Mutating a minibinder against fibroblast growth factor

The target is a fibroblast growth factor from Percomorphaceae, possibly a single domain of it.

Target sequence: MSEGDVMTLPSNSQGDLSRHEPRALTRLHCLNGGYQLRIMPDGSVSGGLLGNDPYDILRRWATNVGEVVLMGENTKKYLAMNKKGRLYGTLTLNDECYFLEKYEENHYNTYRSRNYQWFVALKKNGKPKLGPKADLSQKSVFFLPRSVDGHHAAGETEPQDQTDFCLNHYHTE

Starting binder sequence: MIKDYAAFARFESGVVEVILVAARKDNAVEVIVKAAEKELSIKVEPKPRYNPKSGMPIFKAQKTDKDGNLLPEKAVLILVEL

The predicted pose of the binder on its target:
Amino acid sequence: MSEGDVMTLPSNSQGDLSRHEPRALTRLHCLNGGYQLRIMPDGSVSGGLLGNDPYDILRRWATNVGEVVLMGENTKKYLAMNKKGRLYGTLTLNDECYFLEKYEENHYNTYRSRNYQWFVALKKNGKPKLGPKADLSQKSVFFLPRSVDGHHAAGETEPQDQTDFCLNHYHTE
Amino acid sequence: MIKDYAAFARFESGVVEVILVAARKDNAVEVIVKAAEKELSIKVEPKPRYNPKSGMPIFKAQKTDKDGNLLPEKAVLILVEL
């Protein structure tokens, strides 16, 4: 089987996702620990702190009903899960980059490897949880997508950053 | 003690908005709901259900115009302790 995979991949094997649902930018806020899912330049996957991390901006394509590909916008690396359940980022769109996205009854999303059925998950300390150790009983598998409203160009003067996407209110006693 | 909270509004359109609120635990829900109604232009229904994983409330809500009149788009407000 060595090198036969050259002929087996159809028209979208080269990472051409243009035929799929329009791409959207998002951040994924994990219920466990409040970290944002991120893909680092070295290909590692982890959780970043809210509001501080350029690597937590993800581009999403709907590739089939309930199926998505997620790419770190700044690294151009696709989120993937290998056969041992480890999350990684890769420049090459491959079969391990496809996830089943489900809107759960608690109004969070879960993401499950198409190949291995394991959930994307973050530990309470922001480190990724190995797929076989994650399940629906855990906060670690639940993510809230949030709009990326920081798309205003640097140097553009916007009246406020209090747009509907990210507003801050603090009340002290 | 003061803690940090987030409130996520998931609108029927698919739009998701978030606000961050610092409040005392004993009045956090009231403070967050009032802030969300103002900042996210929603009217929150008073009876929540609770997320069994976090124990935090989830409210039904509906979009409002700037004068507080109800608009047809519905939403869900999800409170999260950070």
């Amino acid at each position: 089987m060595s090198e036969g995979d050259v002929m087996t991949l159809p028209s979208n094997s080269q990472g051409d996702l243009s035929r799929h649902e329009p791409r959207a930018l998002t951040r994924l806020h994990c219920l466990n620990g409040g970290y944002q899912l991120r893909i680092m330049p070295d290909g590692s996957v982890s959780g970043g702190l809210l509001g501080n991390d350029p690597y937590d901006i993800l581009r999403r394509w709907a590739t089939n009903v309930g199926e998505v590909v997620l790419m770190g916008e700044n690294t151009k690396k696709y989120l993937a899960m290998n056969k041992k359940g480890r999350l990684y980022g890769t420049l090459t769109l491959n079969d391990e980059c496809y996830f089943l996205e489900k809107y759960e009854e608690n109004h969070y999303n879960t993401y499950r490897s198409r190949n291995y059925q394991w959930f994307v998950a973050l530990k309470k300390n922001g480190k990724p949880k190995l797929g076989p150790k994650a399940d629906l009983s855990q906060k670690s598998v639940f993510f809230l997508p949030r709009s990326v409203d920081g798309h205003h160009a640097a140097g553009e003067t916007e009246p406020q950053d209090q747009t509907d996407f990210c507003l801050n209110h603090y009340h002290t006693e | 003690m003061i803690k940090d909270y987030a409130a996520f509004a998931r609108f029927e359109s698919g739009v998701v908005e978030v606000i961050l609120v610092a409040a005392r635990k004993d009045n956090a829900v009231e403070v967050i709901v009032k802030a969300a109604e103002k900042e996210l232009s929603i009217k929150v229904e008073p009876k929540p259900r609770y997320n069994p994983k976090s124990g935090m409330p989830i409210f039904k809500a509906q979009k409002t115009d700037k004068d507080g009149n109800l608009l047809p788009e519905k939403a869900v407000l999800i409170l999260v302790e950070l």

All structures and changes in binding described here are computed predictions, not experimental observations.

Step 1. What happens when L20K puts a lysine on the binder's second strand?

Result: Predicted affinity is about the same, so the starting design remains the current lead. Binder L20 rests against target L50 and N168 and forms backbone hydrogen bonds with L167 and H169. Lysine keeps only the L50 contact, and the binder shifts, also leaving target C166, Y170 and T172. This suggests that the exact arrangement along the target's C-terminal tail matters little.

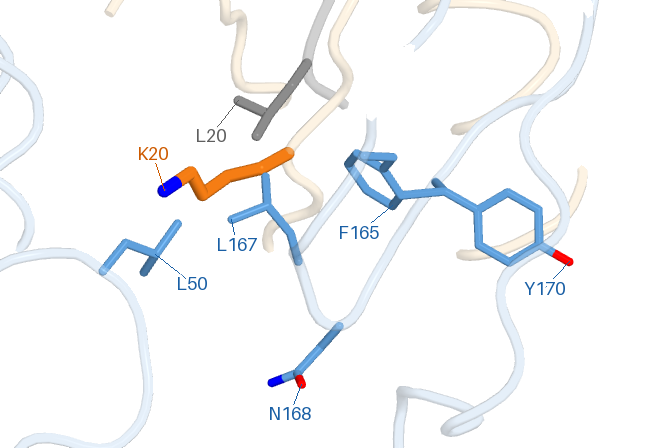
L20K with target L50, L167 and N168, showing the old side chain in gray, the new one in orange and target residues in blue. Throughout, dashed lines are the polar contacts of just the one model drawn; the description keeps to bonds found in a majority of the models.

Step 2. How does I19V, one position earlier on that strand, fare?

Result: The calculation has no real preference, and the mutation is not kept. Binder I19 touches target L167, whereas valine, one carbon smaller, has no steady partner. Contacts with target C166 and T172 again disappear without apparent cost, as does one with E173.

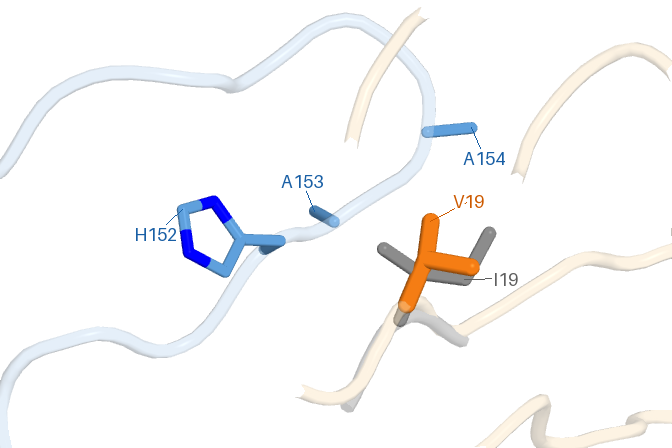
I19V with target H152, A153 and A154, the old binder superimposed on the new pose.

Step 3. What does R10H do on the binder's first strand?

Result: It is predicted to weaken binding greatly, and arginine stays. Binder R10 lies against target Y103 and P145 and hydrogen-bonds to N109 and the backbone of H107. The histidine variant cannot be placed reliably on the target, so its contacts are unknown. A short, usually neutral ring probably cannot replace arginine's long reach and multiple hydrogen-bond donors.

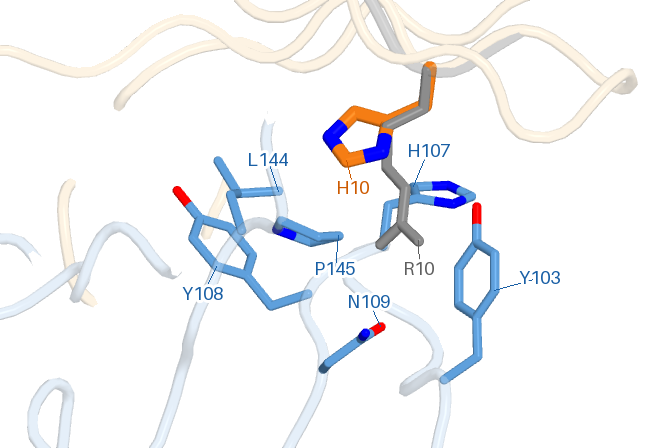
R10H with target Y103, H107, N109 and P145, the variant superimposed on the earlier pose.

Step 4. What follows when V18G removes a side chain from the second strand?

Result: Predicted affinity increases greatly, and this variant becomes the current lead. Binder V18 touches target R146 and C166 and pairs its backbone with L167, while glycine makes no steady contact. The binder shifts, bringing its V16 against target L144 and giving up contacts with target H169, Y170 and T172. These contacts do not readily explain so large a gain, though a more flexible strand may let the binder settle better.

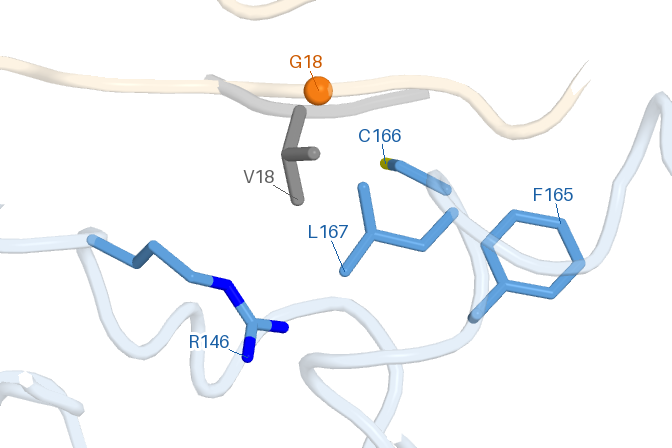
V18G with target R146, F165, C166 and L167.

Step 5. With G18 in place, what is the effect of I78K on the sixth strand?

Result: The mutation is strongly disfavored by the calculation and is dropped. In the current lead, binder I78 sits against target Y108, but the lysine variant yields no trustworthy model of the complex. Isoleucine suits an aromatic neighbor, and the likely problem with lysine is the cost of burying a charge on a largely nonpolar patch.

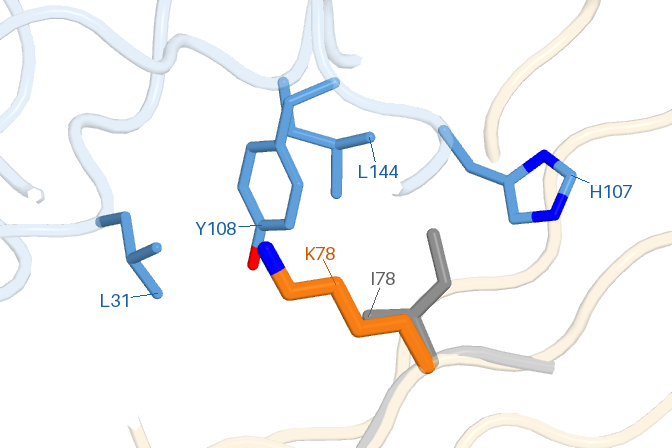
I78K with target L31, H107, Y108 and L144, the variant superimposed on the earlier pose.

Step 6. How does the design respond to V15M on the second strand?

Result: Affinity is expected to stay about level, so valine remains. Binder V15 only grazes target S147, and the longer methionine makes fuller contact with it, while binder K53 loses target L31. A small polar serine probably offers little reward for extra hydrophobic surface.

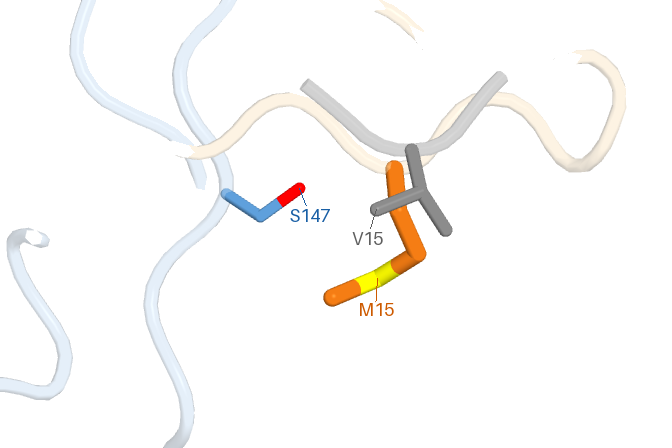
V15M with target S147.

Step 7. What does K53I do in a binder loop?

Result: It is predicted to strengthen binding and joins V18G in the current lead. Binder K53 touches target L31, S137 and F142, and isoleucine keeps these partners while adding K139. Nearby, binder N51 gains target N106, and binder S54 gains target L31. A nonpolar side chain plausibly suits the leucine and phenylalanine better, and removing a positive charge near target K139 may also help.

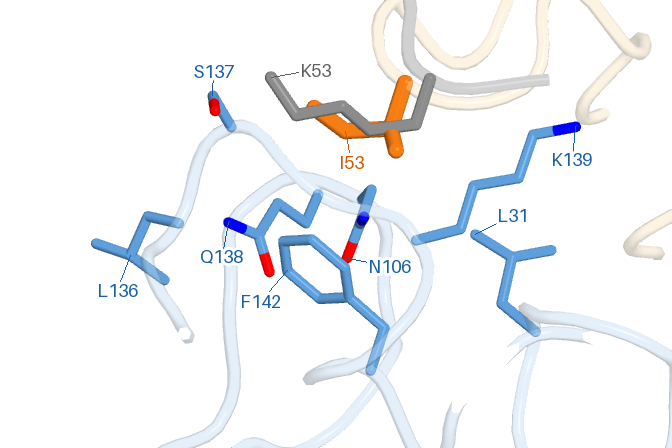
K53I with target L31, N106, S137, K139 and F142.

Step 8. What happens when V80E puts a glutamate on the sixth strand?

Result: The mutation is expected to enhance affinity, making V18G/K53I/V80E the current lead. Binder V80 hardly reaches target H29 and Y108. Glutamate hydrogen-bonds to both and lies against H29 and L31. Its carboxylate can accept hydrogen bonds from histidine and tyrosine, which appears to outweigh the contacts lost between binder V16 and target L144 and between binder I53 and target L31.

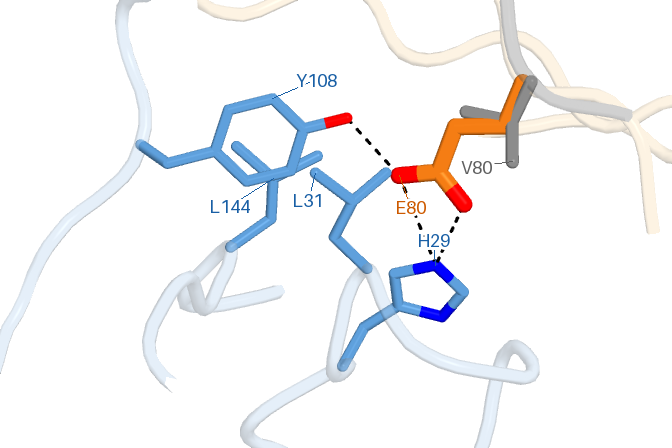
V80E with target H29, L31, Y108 and L144.

Step 9. How does L20R, on the second strand, compare with the current lead?

Result: Predicted binding is essentially unchanged, and leucine is retained. Binder L20 now rests on target L50 and L167, whereas arginine only brushes C166, L167 and Y170. The pose shifts, and E39 on the binder's first helix loses its hydrogen bond and packing with target Y170. As with lysine earlier, a positive charge here seems tolerated.

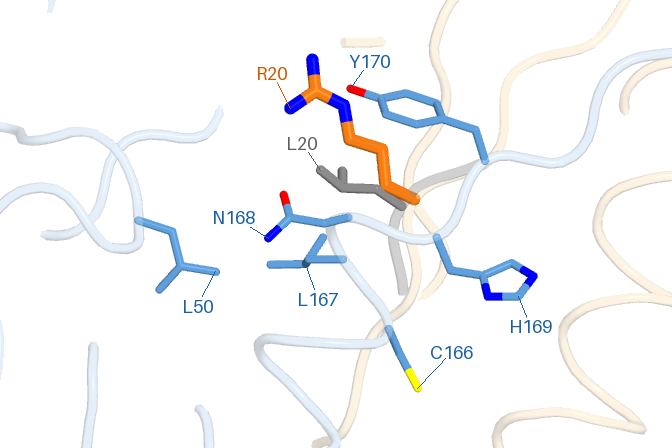
L20R with target L50, C166, L167 and Y170.

Step 10. What comes of A22N, farther along the same strand?

Result: It is neither favored nor disfavored by the calculation, so alanine stays. Binder A22 forms a backbone hydrogen bond with target Y170. Asparagine instead touches and hydrogen-bonds to target H171, which looks like an even trade between neighboring sites on the tail.

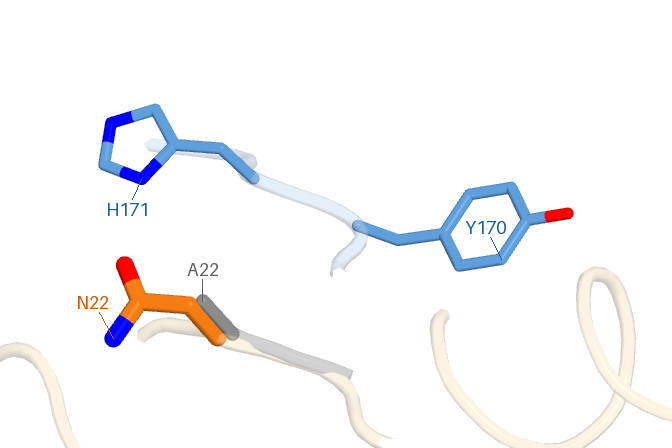
A22N with target Y170 and H171.

Step 11. What does reversing a charge on the second strand with E17R do?

Result: Predicted affinity hardly moves, and the current lead stands. Binder E17 skims target T163, and arginine skims D164, while binder I19 gains target C166. Arginine could in principle form a salt bridge with aspartate, but this encounter is probably too glancing to count.

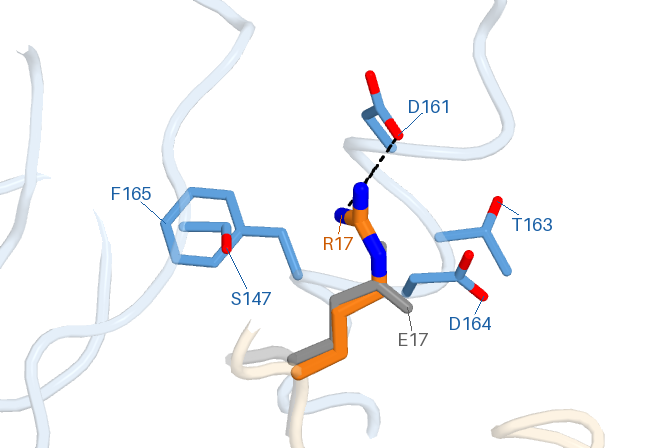
E17R with target D161, T163 and D164.

Step 12. What is the effect of E80I on the sixth strand?

Result: It is expected to reduce affinity, so glutamate is kept. Isoleucine sits against target L31 and Y108 but cannot make glutamate's hydrogen bonds to H29 and Y108. Binder E39 also loses target Y170, although that loss carries no evident penalty in step 9. With both valine and isoleucine trailing glutamate, the hydrogen bonds are the likelier explanation.

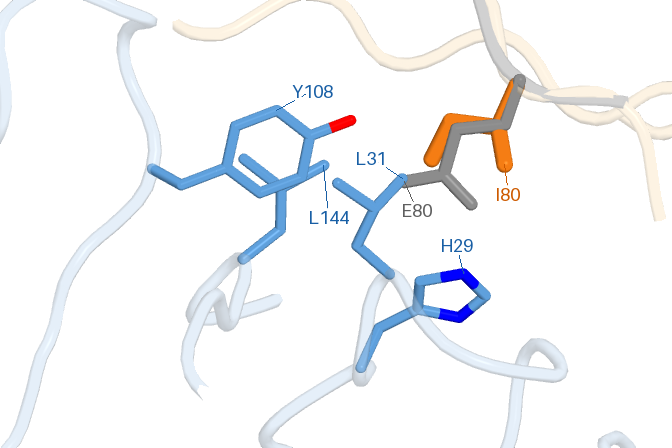
E80I with target H29, L31 and Y108, the old binder superimposed on the new pose.

Step 13. How does E17L, which removes a charge from the second strand, fare?

Result: The calculation rates it about equal to the current lead, and it is not adopted. A marginal contact with target T163 gives way to marginal ones with S11 and S147, and binder E39 again parts from target Y170. Acidic, basic and nonpolar residues perform alike at binder position 17, as expected at the edge of an interface.

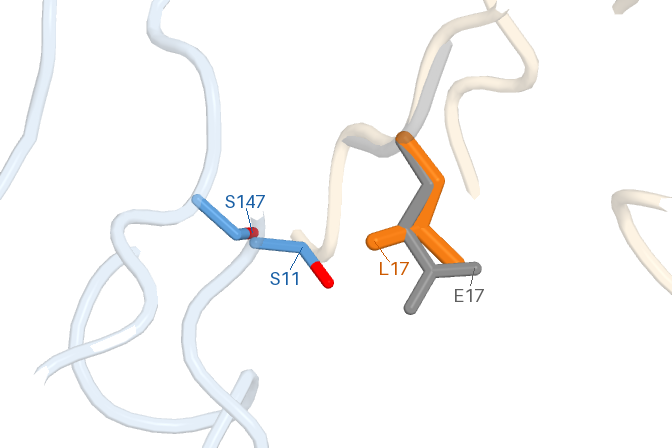
E17L with target S11 and S147, the old binder superimposed on the new pose.

Step 14. What happens when R49E reverses a charge on the fourth strand?

Result: No appreciable change in binding is predicted, and arginine remains. Binder R49 hydrogen-bonds to target H107 and the backbone of E105. Glutamate keeps only a bond to H107, while binder E80 gains packing against target Y108. Histidine can either donate or accept a hydrogen bond, which may be why both charges are accommodated.

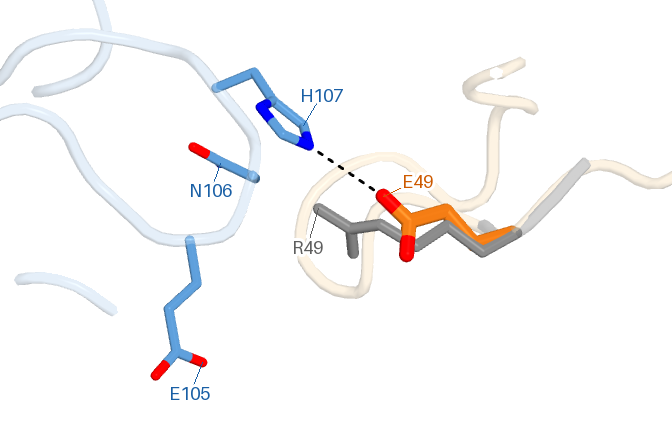
R49E with target E105, N106 and H107.

Step 15. What does I53L do in the binder loop?

Result: Computed affinity holds steady, so isoleucine stays. Leucine keeps isoleucine's contacts with target S137, K139 and F142 and adds Q138, while binder E39 loses target Y170 and binder N51 loses target N106. The site appears to care more about nonpolar bulk than about where the side chain branches.

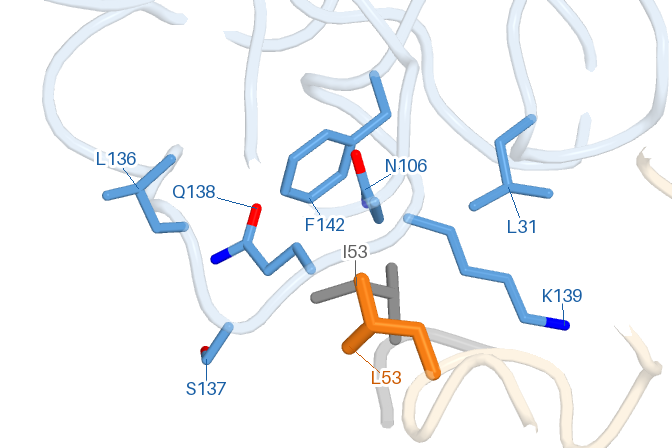
I53L with target S137, Q138, K139 and F142.

The best design overall is V18G/K53I/V80E, which is predicted to bind far more strongly than the starting design and has a confidently modelled interface.

Final binder sequence: MIKDYAAFARFESGVVEGILVAARKDNAVEVIVKAAEKELSIKVEPKPRYNPISGMPIFKAQKTDKDGNLLPEKAVLILEEL

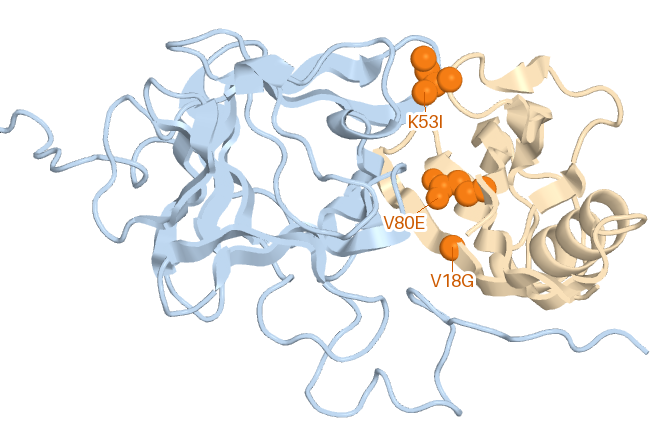
The final complex, with the target in pale blue, the binder in pale orange and the V18G/K53I/V80E changes as orange spheres.

The predictions favor a binder anchored by arginine at position 10, reaching target N109 and the H107 backbone, and by a nonpolar residue such as isoleucine at 78, against target H107, Y108 and L144. They prefer glutamate at binder position 80, to hydrogen-bond with target H29 and Y108, and isoleucine or leucine at 53, beside target S137, K139 and F142. Glycine is strongly preferred to valine at binder position 18, for reasons the contacts leave unclear. Binder F8 and V16 also cover the target strand around R146, though neither is varied here.

The choices to avoid, by the same predictions, are above all histidine at binder position 10, lysine at 78 and valine at 18, followed by lysine at 53 and valine or isoleucine at 80. Binder positions 15, 17, 19, 20, 22 and 49 tolerate the substitutions tried, and contacts with the target's C-terminal tail often come and go with little predicted effect, so they appear to deserve less effort than matching the chemistry around target H29, H107 to N109, and F142.